A binder to a surface of exposed strands and charged loops has to replace the water that normally satisfies it. Backbone groups need hydrogen-bond partners, acids and arginines need polar company, and the few hydrophobic side chains need cover. A putative Usp family protein from Mycobacteriales posed this problem for a nanobody. All structures and outcomes described here were predicted by a model, and none was tested by experiment.

Target sequence: MSVILSYVPTVEGRGALAFGFSEAHMRATDLVVIADGNSASADGFEAELQSAREEADAAGVDYRIARNEPGRSHADNLIDASYDSAAELLVLGMRRRSPVGKLLMGSVAQRVLLEAQCPVVGVKPPVAAEV

Starting nanobody: QVQLVESGGGSVQAGGSLRLSCAASGSVSSIGSAGWYRQAPGKQRELVAAIGSTGRTNYADFVKGRFTISRDNAKNTVYLQMNSLKPEDTAVYYCKALISTDKNSPDAEWYWGQGTQVTVSS

Co-folded model of the target and the binder:
Amino acid sequence: MSVILSYVPTVEGRGALAFGFSEAHMRATDLVVIADGNSASADGFEAELQSAREEADAAGVDYRIARNEPGRSHADNLIDASYDSAAELLVLGMRRRSPVGKLLMGSVAQRVLLEAQCPVVGVKPPVAAEV
Amino acid sequence: QVQLVESGGGSVQAGGSLRLSCAASGSVSSIGSAGWYRQAPGKQRELVAAIGSTGRTNYADFVKGRFTISRDNAKNTVYLQMNSLKPEDTAVYYCKALISTDKNSPDAEWYWGQGTQVTVSS
């Protein structure tokens, strides 16, 4: 089984990186990073992965970066990966509550929570990271 | 350049056995996650079994106890041993695998095989 990590270049997506690597390390399994096609080409992407890996104290966590299939949504790729990878856990980033107290859940998170074939964990950014 | 090639399909009577193979060829460094899917006429493609790079497995409820997925990393090959076959198992079986082509890069891509027909007669 693998840990699946949803990566997008947003505060929410970056906040999930360290957790994904830490879980793969603790579970002694590999990590499959599902990157939105645009995020996979971003110049800072590899630096963010390396930083999260170091932060998790997970030297030697085996990971692969799988790009979204052309013509399929990021949610579709995450749901497919939950089947394809014998996934133990799917990790995705979530926003904190809005000032009006309503949880703002994007369409990707909603579909993944409803349709993935494994446990799903939503990771919120640390409060201090917003400074 | 990378291809997944399934073999081992065919016709068998109910209660029989088949062993499917899925070999990755071309510039392959390693196989990550891999699995077997099937599609019967008029039905959606459905997961049969999956195996992670560490050898951990997951099975669809309808095949538990009859089928066994395994892998041979030295041969870049994934197997599906199918026992106690039923007519309901008649379908085209597809291999899907996450393939790395450069050991110095974390980049990988998903590949599908062309499929192999399994026919189970009553």

Residues are numbered sequentially along each chain, not by an antibody scheme. At the start, the binder's CDR3 made backbone hydrogen bonds with target Ile65, while CDR1 and CDR3 together surrounded target Arg64. CDR2 reached target Asp30 and Glu88, and binder Tyr37 and Lys96 held target Asp84. Each round altered the working design, meaning the best nanobody so far.

Round 1, G32Y+A108R, scored far below the starting design. Binder Gly32 in CDR1 had only grazed target Arg64, whereas Ala108 in CDR3 had rested against that arginine and paired its backbone with target Ile65. The variant could not be placed reliably. Two large side chains may have crowded Arg64, one of them adding a like charge, but their effects could not be separated.

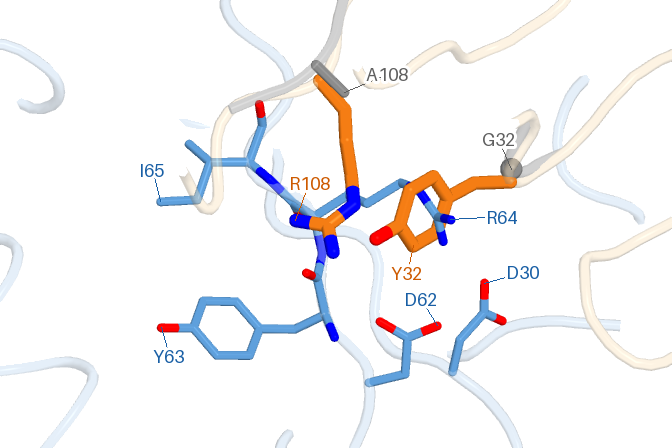
G32Y+A108R laid onto the earlier pose near target Asp30, Asp62, Tyr63, Arg64 and Ile65, with old side chains gray, new ones orange and target residues blue. The close-ups each come from a single predicted structure, whose polar contacts are dashed; the text goes by what most predictions agree on, which may be fewer bonds.

In round 2, S30Y was far inferior by the score. Binder Ser30 in CDR1 had hydrogen-bonded to target Arg64, and with tyrosine no dependable pose emerged. Tyrosine also has a hydroxyl, but carries it on a long, rigid ring that probably did not fit here.

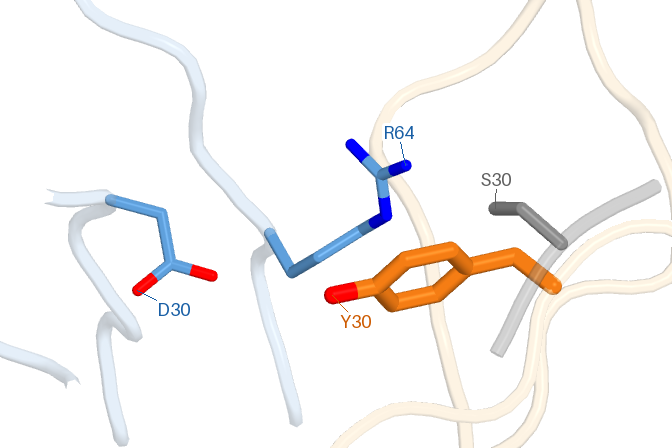
S30Y beside target Asp30 and Arg64.

The swap in round 3, S100K, was expected to hurt greatly. Binder Ser100 in CDR3 had supplied another hydrogen bond to target Arg64, and the lysine variant had no trustworthy placement. A long cation is plausibly a poor neighbor for arginine. The starting nanobody remained the working design.

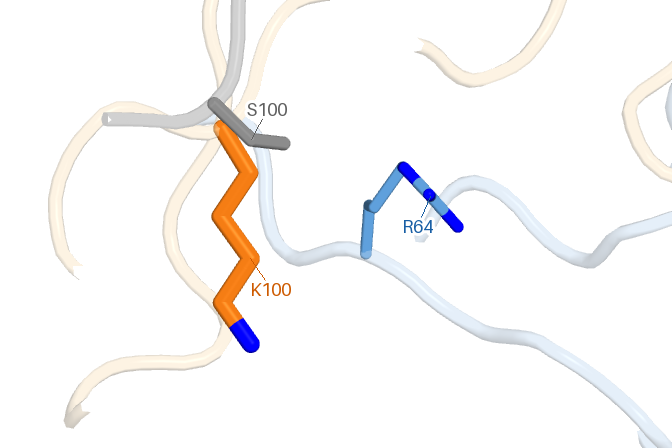
S100K beside target Arg64.

Round 4 tried N58R+D107I, which scored above the start and became the working design. In CDR2, Asn58 had lain against target Ala86. The longer Arg58 kept that contact, reached target Met1 and hydrogen-bonded to the target backbone at Ala86 and Ala87. In CDR3, Asp107 had only brushed target Ile65 and Arg67, whereas Ile107 packed against Ile65, giving it a hydrophobic partner. Elsewhere, binder Tyr37 traded its bond to the target's Asp84 side chain for backbone bonds. Either swap, or both, could have produced the gain.

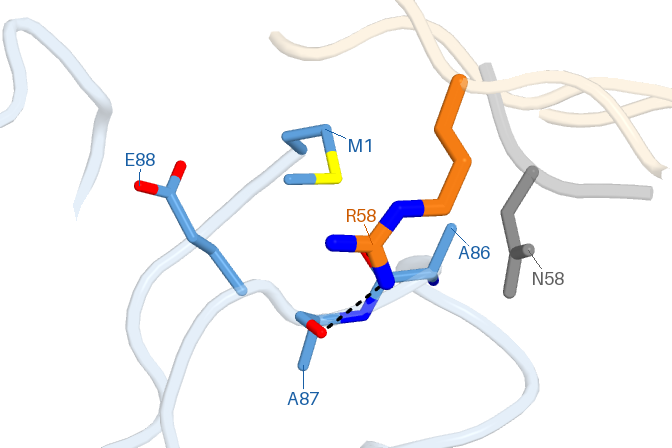
N58R with target Met1, Ala86, Ala87 and Glu88.

G52S, in round 5, was superior by the score and was carried forward. Binder Gly52 in CDR2 had scarcely met target Met1, and serine extended these faint contacts to target Ala28, Thr29 and Asp30. The clearer changes were nearby: binder Ser33 exchanged a hydrogen bond to target Ser2 for bonds to the Met1 backbone and Asp30, and binder Ala50 settled against Met1. The benefit may therefore have been indirect.

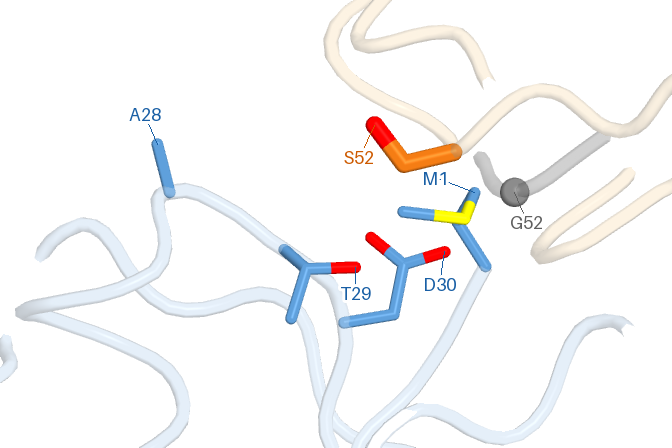
G52S with target Met1, Ala28, Thr29 and Asp30.

Round 6 combined R56Y+A108D and fell far below the working design. Binder Arg56 in CDR2 had formed a salt bridge with target Glu88, packed against target Met1, Arg27 and Ala28, and bonded to the Arg27 backbone. Binder Ala108 had by then paired with the backbone of both target Ile65 and Arg67. No reliable complex was obtained. Both swaps at position 108 accompanied large losses despite opposite charges, hinting at limited room, although neither was tried alone.

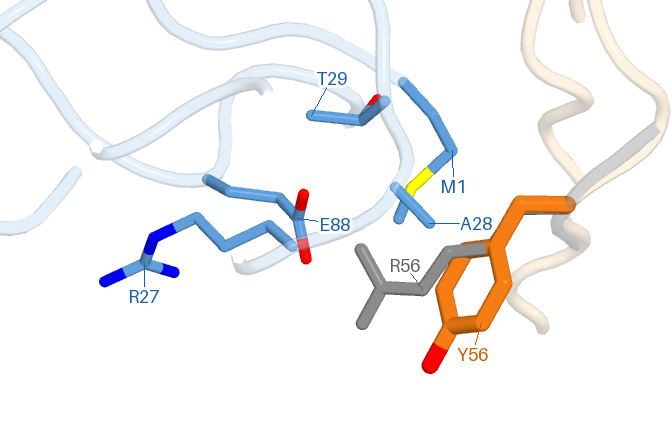
R56Y laid onto the earlier pose near target Met1, Arg27, Ala28, Thr29 and Glu88.

With G32A+E109D, round 7 was inferior by the score. Binder Ala32 pressed on target Arg64, which glycine had hardly reached. In CDR3, the shorter Asp109 kept the salt bridge that Glu109 had made with target Arg67 but lost the accompanying packing. The pose shifted, undoing the contacts that binder Ser33 and Ala50 had gained in round 5. Either the added methyl or the shortened acid might have moved it.

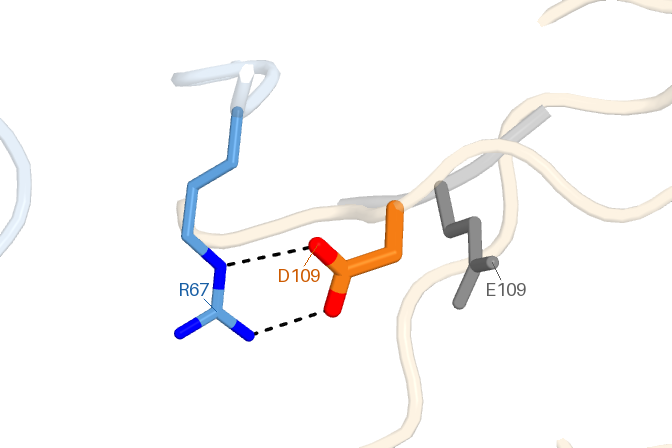
E109D beside target Arg67.

Round 8, I107K+E109Y, scored far below the working design. Binder Lys107 merely skimmed target Ala40 and Ile65, where isoleucine had packed against Ile65. Binder Tyr109 still lay against target Arg67 but, being neutral, made no salt bridge. A hydrophobic contact and a charge pair vanished together, so their separate costs were unknown.

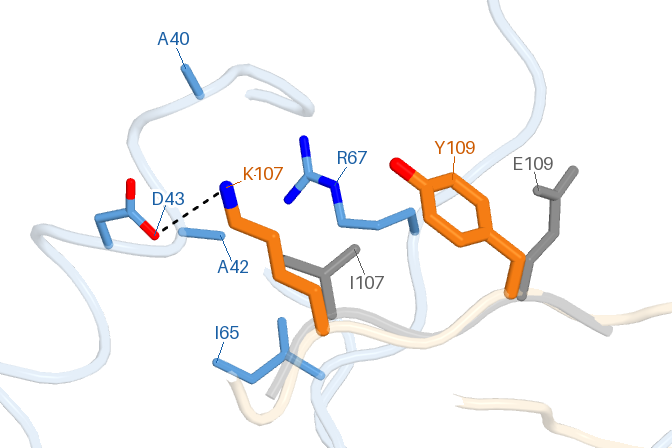
I107K+E109Y with target Ala40, Ala42, Asp43, Ile65 and Arg67.

In round 9, R56Q scored about level with the working design, which kept Arg56. Glutamine gave up the salt bridge with target Glu88 but retained the hydrogen bond to the target's Arg27 backbone. It also paired its backbone with target Met1 and both bonded to and packed against target Thr29. These neutral contacts apparently compensated for the lost charge pair.

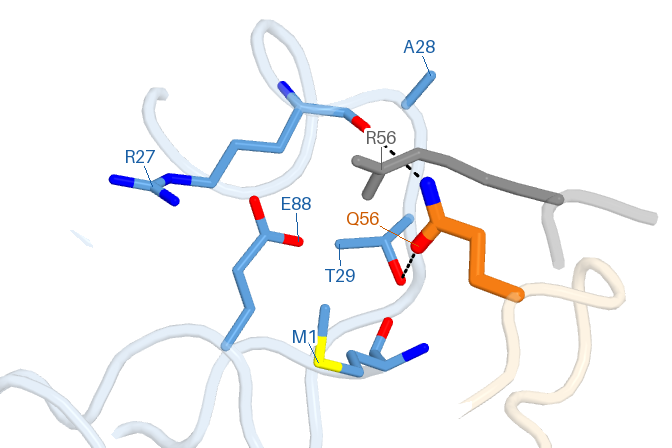
R56Q with target Met1, Arg27, Ala28, Thr29 and Glu88.

S53K, the swap of round 10, was predicted to hurt severely. Binder Ser53 in CDR2 had hydrogen-bonded to target Asp30 and Asp62, with a further bond from its backbone to Asp30. Lysine might seem a natural partner for two acids, yet the variant found no credible pose. The position probably called for a short hydroxyl more than a complementary charge.

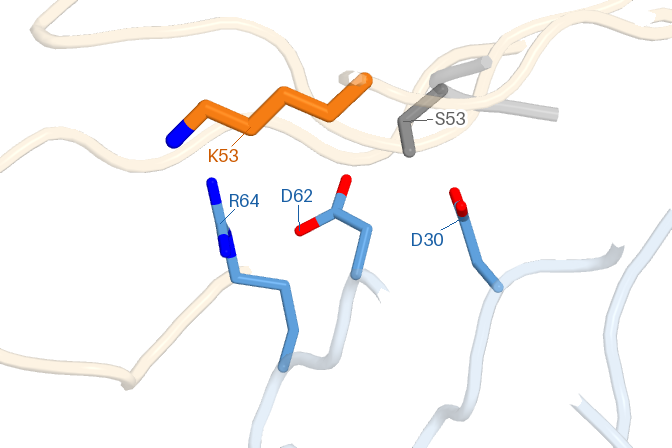
S53K with target Asp30, Asp62 and Arg64.

Round 11 introduced T54S, which scored above the working design and replaced it. Threonine and serine at this CDR2 position both hydrogen-bonded to the backbone of target Ala28. Removing the methyl may have let the loops settle, since new hydrogen bonds joined binder Ser52 to that same backbone, the binder's Ser30 backbone to target Arg64, and binder Tyr37 to target Asp84. Binder Lys96 lost its packing against Asp84.

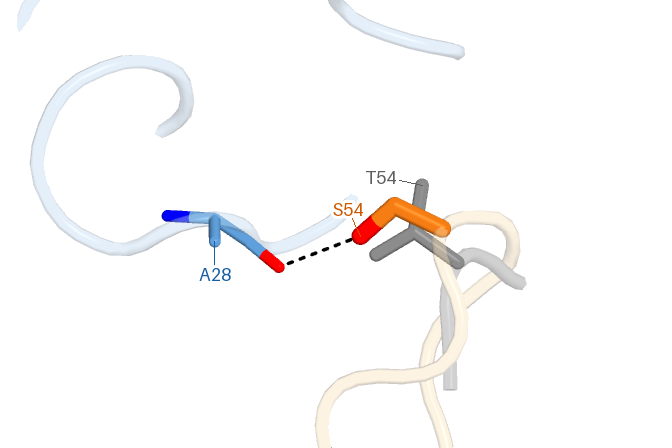
T54S beside target Ala28.

In round 12, I99Q proved far inferior by the score. Neither side chain at this CDR3 position did more than graze target Arg64, so direct contacts did not explain the result. Binder Ser30 and Ile31 each lost a hydrogen bond to Arg64, and binder Leu47 left target Ala86. Isoleucine may have supported the loops from within the nanobody.

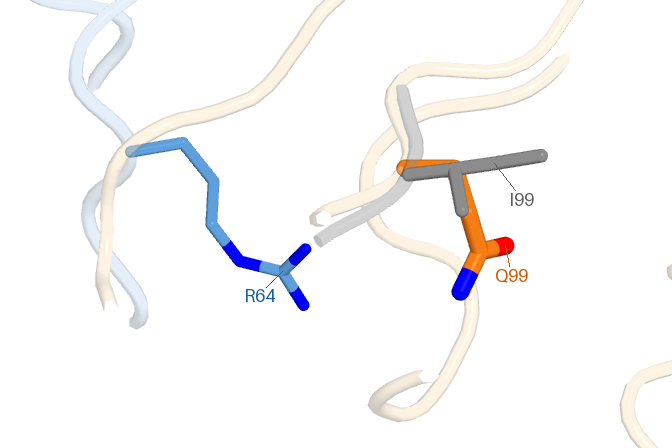
I99Q beside target Arg64.

The pair in round 13, S30R+G32T, was expected to hurt badly. Binder Ser30 had bonded to target Arg64 through both backbone and side chain, whereas Arg30 put a positive charge beside it. Binder Thr32 packed against Arg64, unlike glycine, while neighboring Ile31 and Ser33 lost hydrogen bonds to the target. Repulsion was plausible, but neutral tyrosine had also fared poorly at position 30, so bulk or the loss of serine may have mattered too. The share due to Thr32 was unresolved.

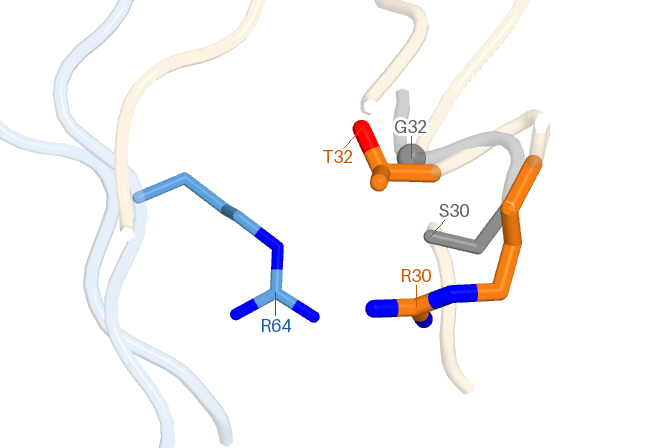
S30R+G32T beside target Arg64, with the old binder laid onto the new pose.

Round 14 made the swap W110M and scored far below the working design. Binder Trp110 in CDR3 had only slight contact with target Val32 and Ala66 at this stage, yet the methionine variant could not be positioned with confidence. Those contacts did not account for the loss; perhaps the broad ring helped shape CDR3.

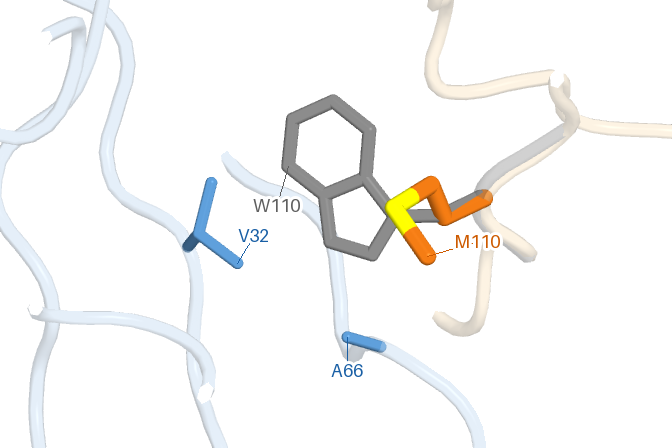
W110M laid onto the earlier pose near target Val32 and Ala66.

S53G, in round 15, was far inferior by the score. Glycine kept no lasting contact with the target, where serine had bridged target Asp30 and Asp62. The backbones of binder Ser30 and Ile31 also lost their bonds to target Arg64. Together with S53K, this suggested that smallness alone was insufficient and that the hydroxyl mattered.

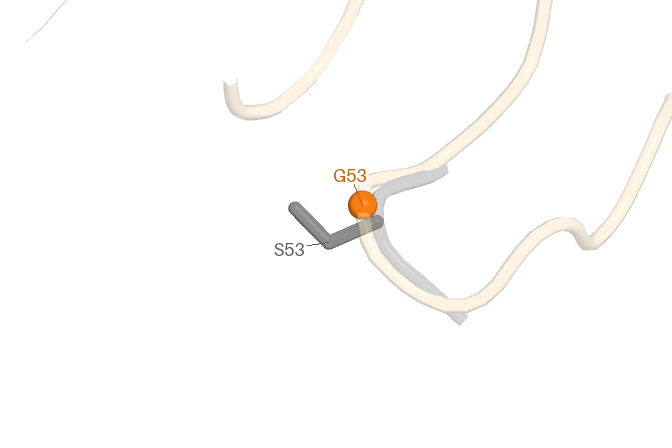
S53G, with the old binder laid onto the new pose.

The best design overall came from round 11 and carried G52S+T54S+N58R+D107I. It scored far above the start, and its interface was predicted with confidence.

Final nanobody: QVQLVESGGGSVQAGGSLRLSCAASGSVSSIGSAGWYRQAPGKQRELVAAISSSGRTRYADFVKGRFTISRDNAKNTVYLQMNSLKPEDTAVYYCKALISTDKNSPIAEWYWGQGTQVTVSS

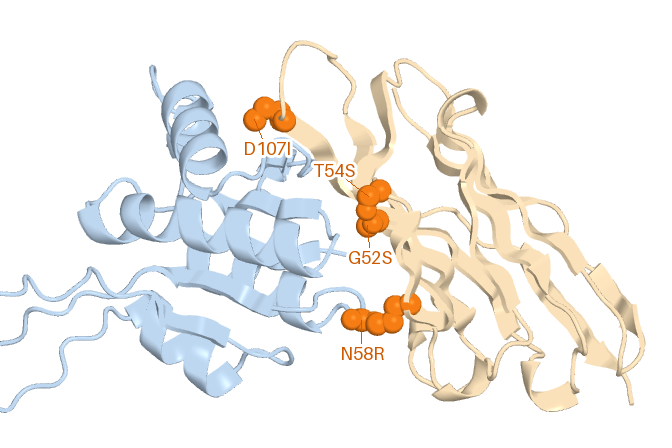
The final complex, with the target pale blue, the binder pale orange and the side chains changed by G52S+T54S+N58R+D107I as orange spheres.

The predictions favored small polar side chains around the target's central charges: binder Ser30 and Ser100 at target Arg64, and binder Ser53 between target Asp30 and Asp62. Serines at binder positions 52 and 54 suited the target backbone at Ala28. Along the exposed strand, the preferred design paired the backbone of binder Pro106 and Ala108 with the target, and set hydrophobic Ile107 against target Ile65 and acidic Glu109 against target Arg67. Binder Arg58 reached target Ala86 and Glu88, while binder Tyr37 and Lys96 held target Asp84. The evidence for positions 58, 107, 108 and 109 came only from paired swaps, and position 56 accepted either arginine or glutamine.

The predictions argued against bulky or positive replacements for binder Ser30, Ser53 and Ser100 and, less certainly, against enlarging Gly32 or Ala108. They also favored keeping binder Ile99 and Trp110, whose replacement was costly even though they made little contact with the target.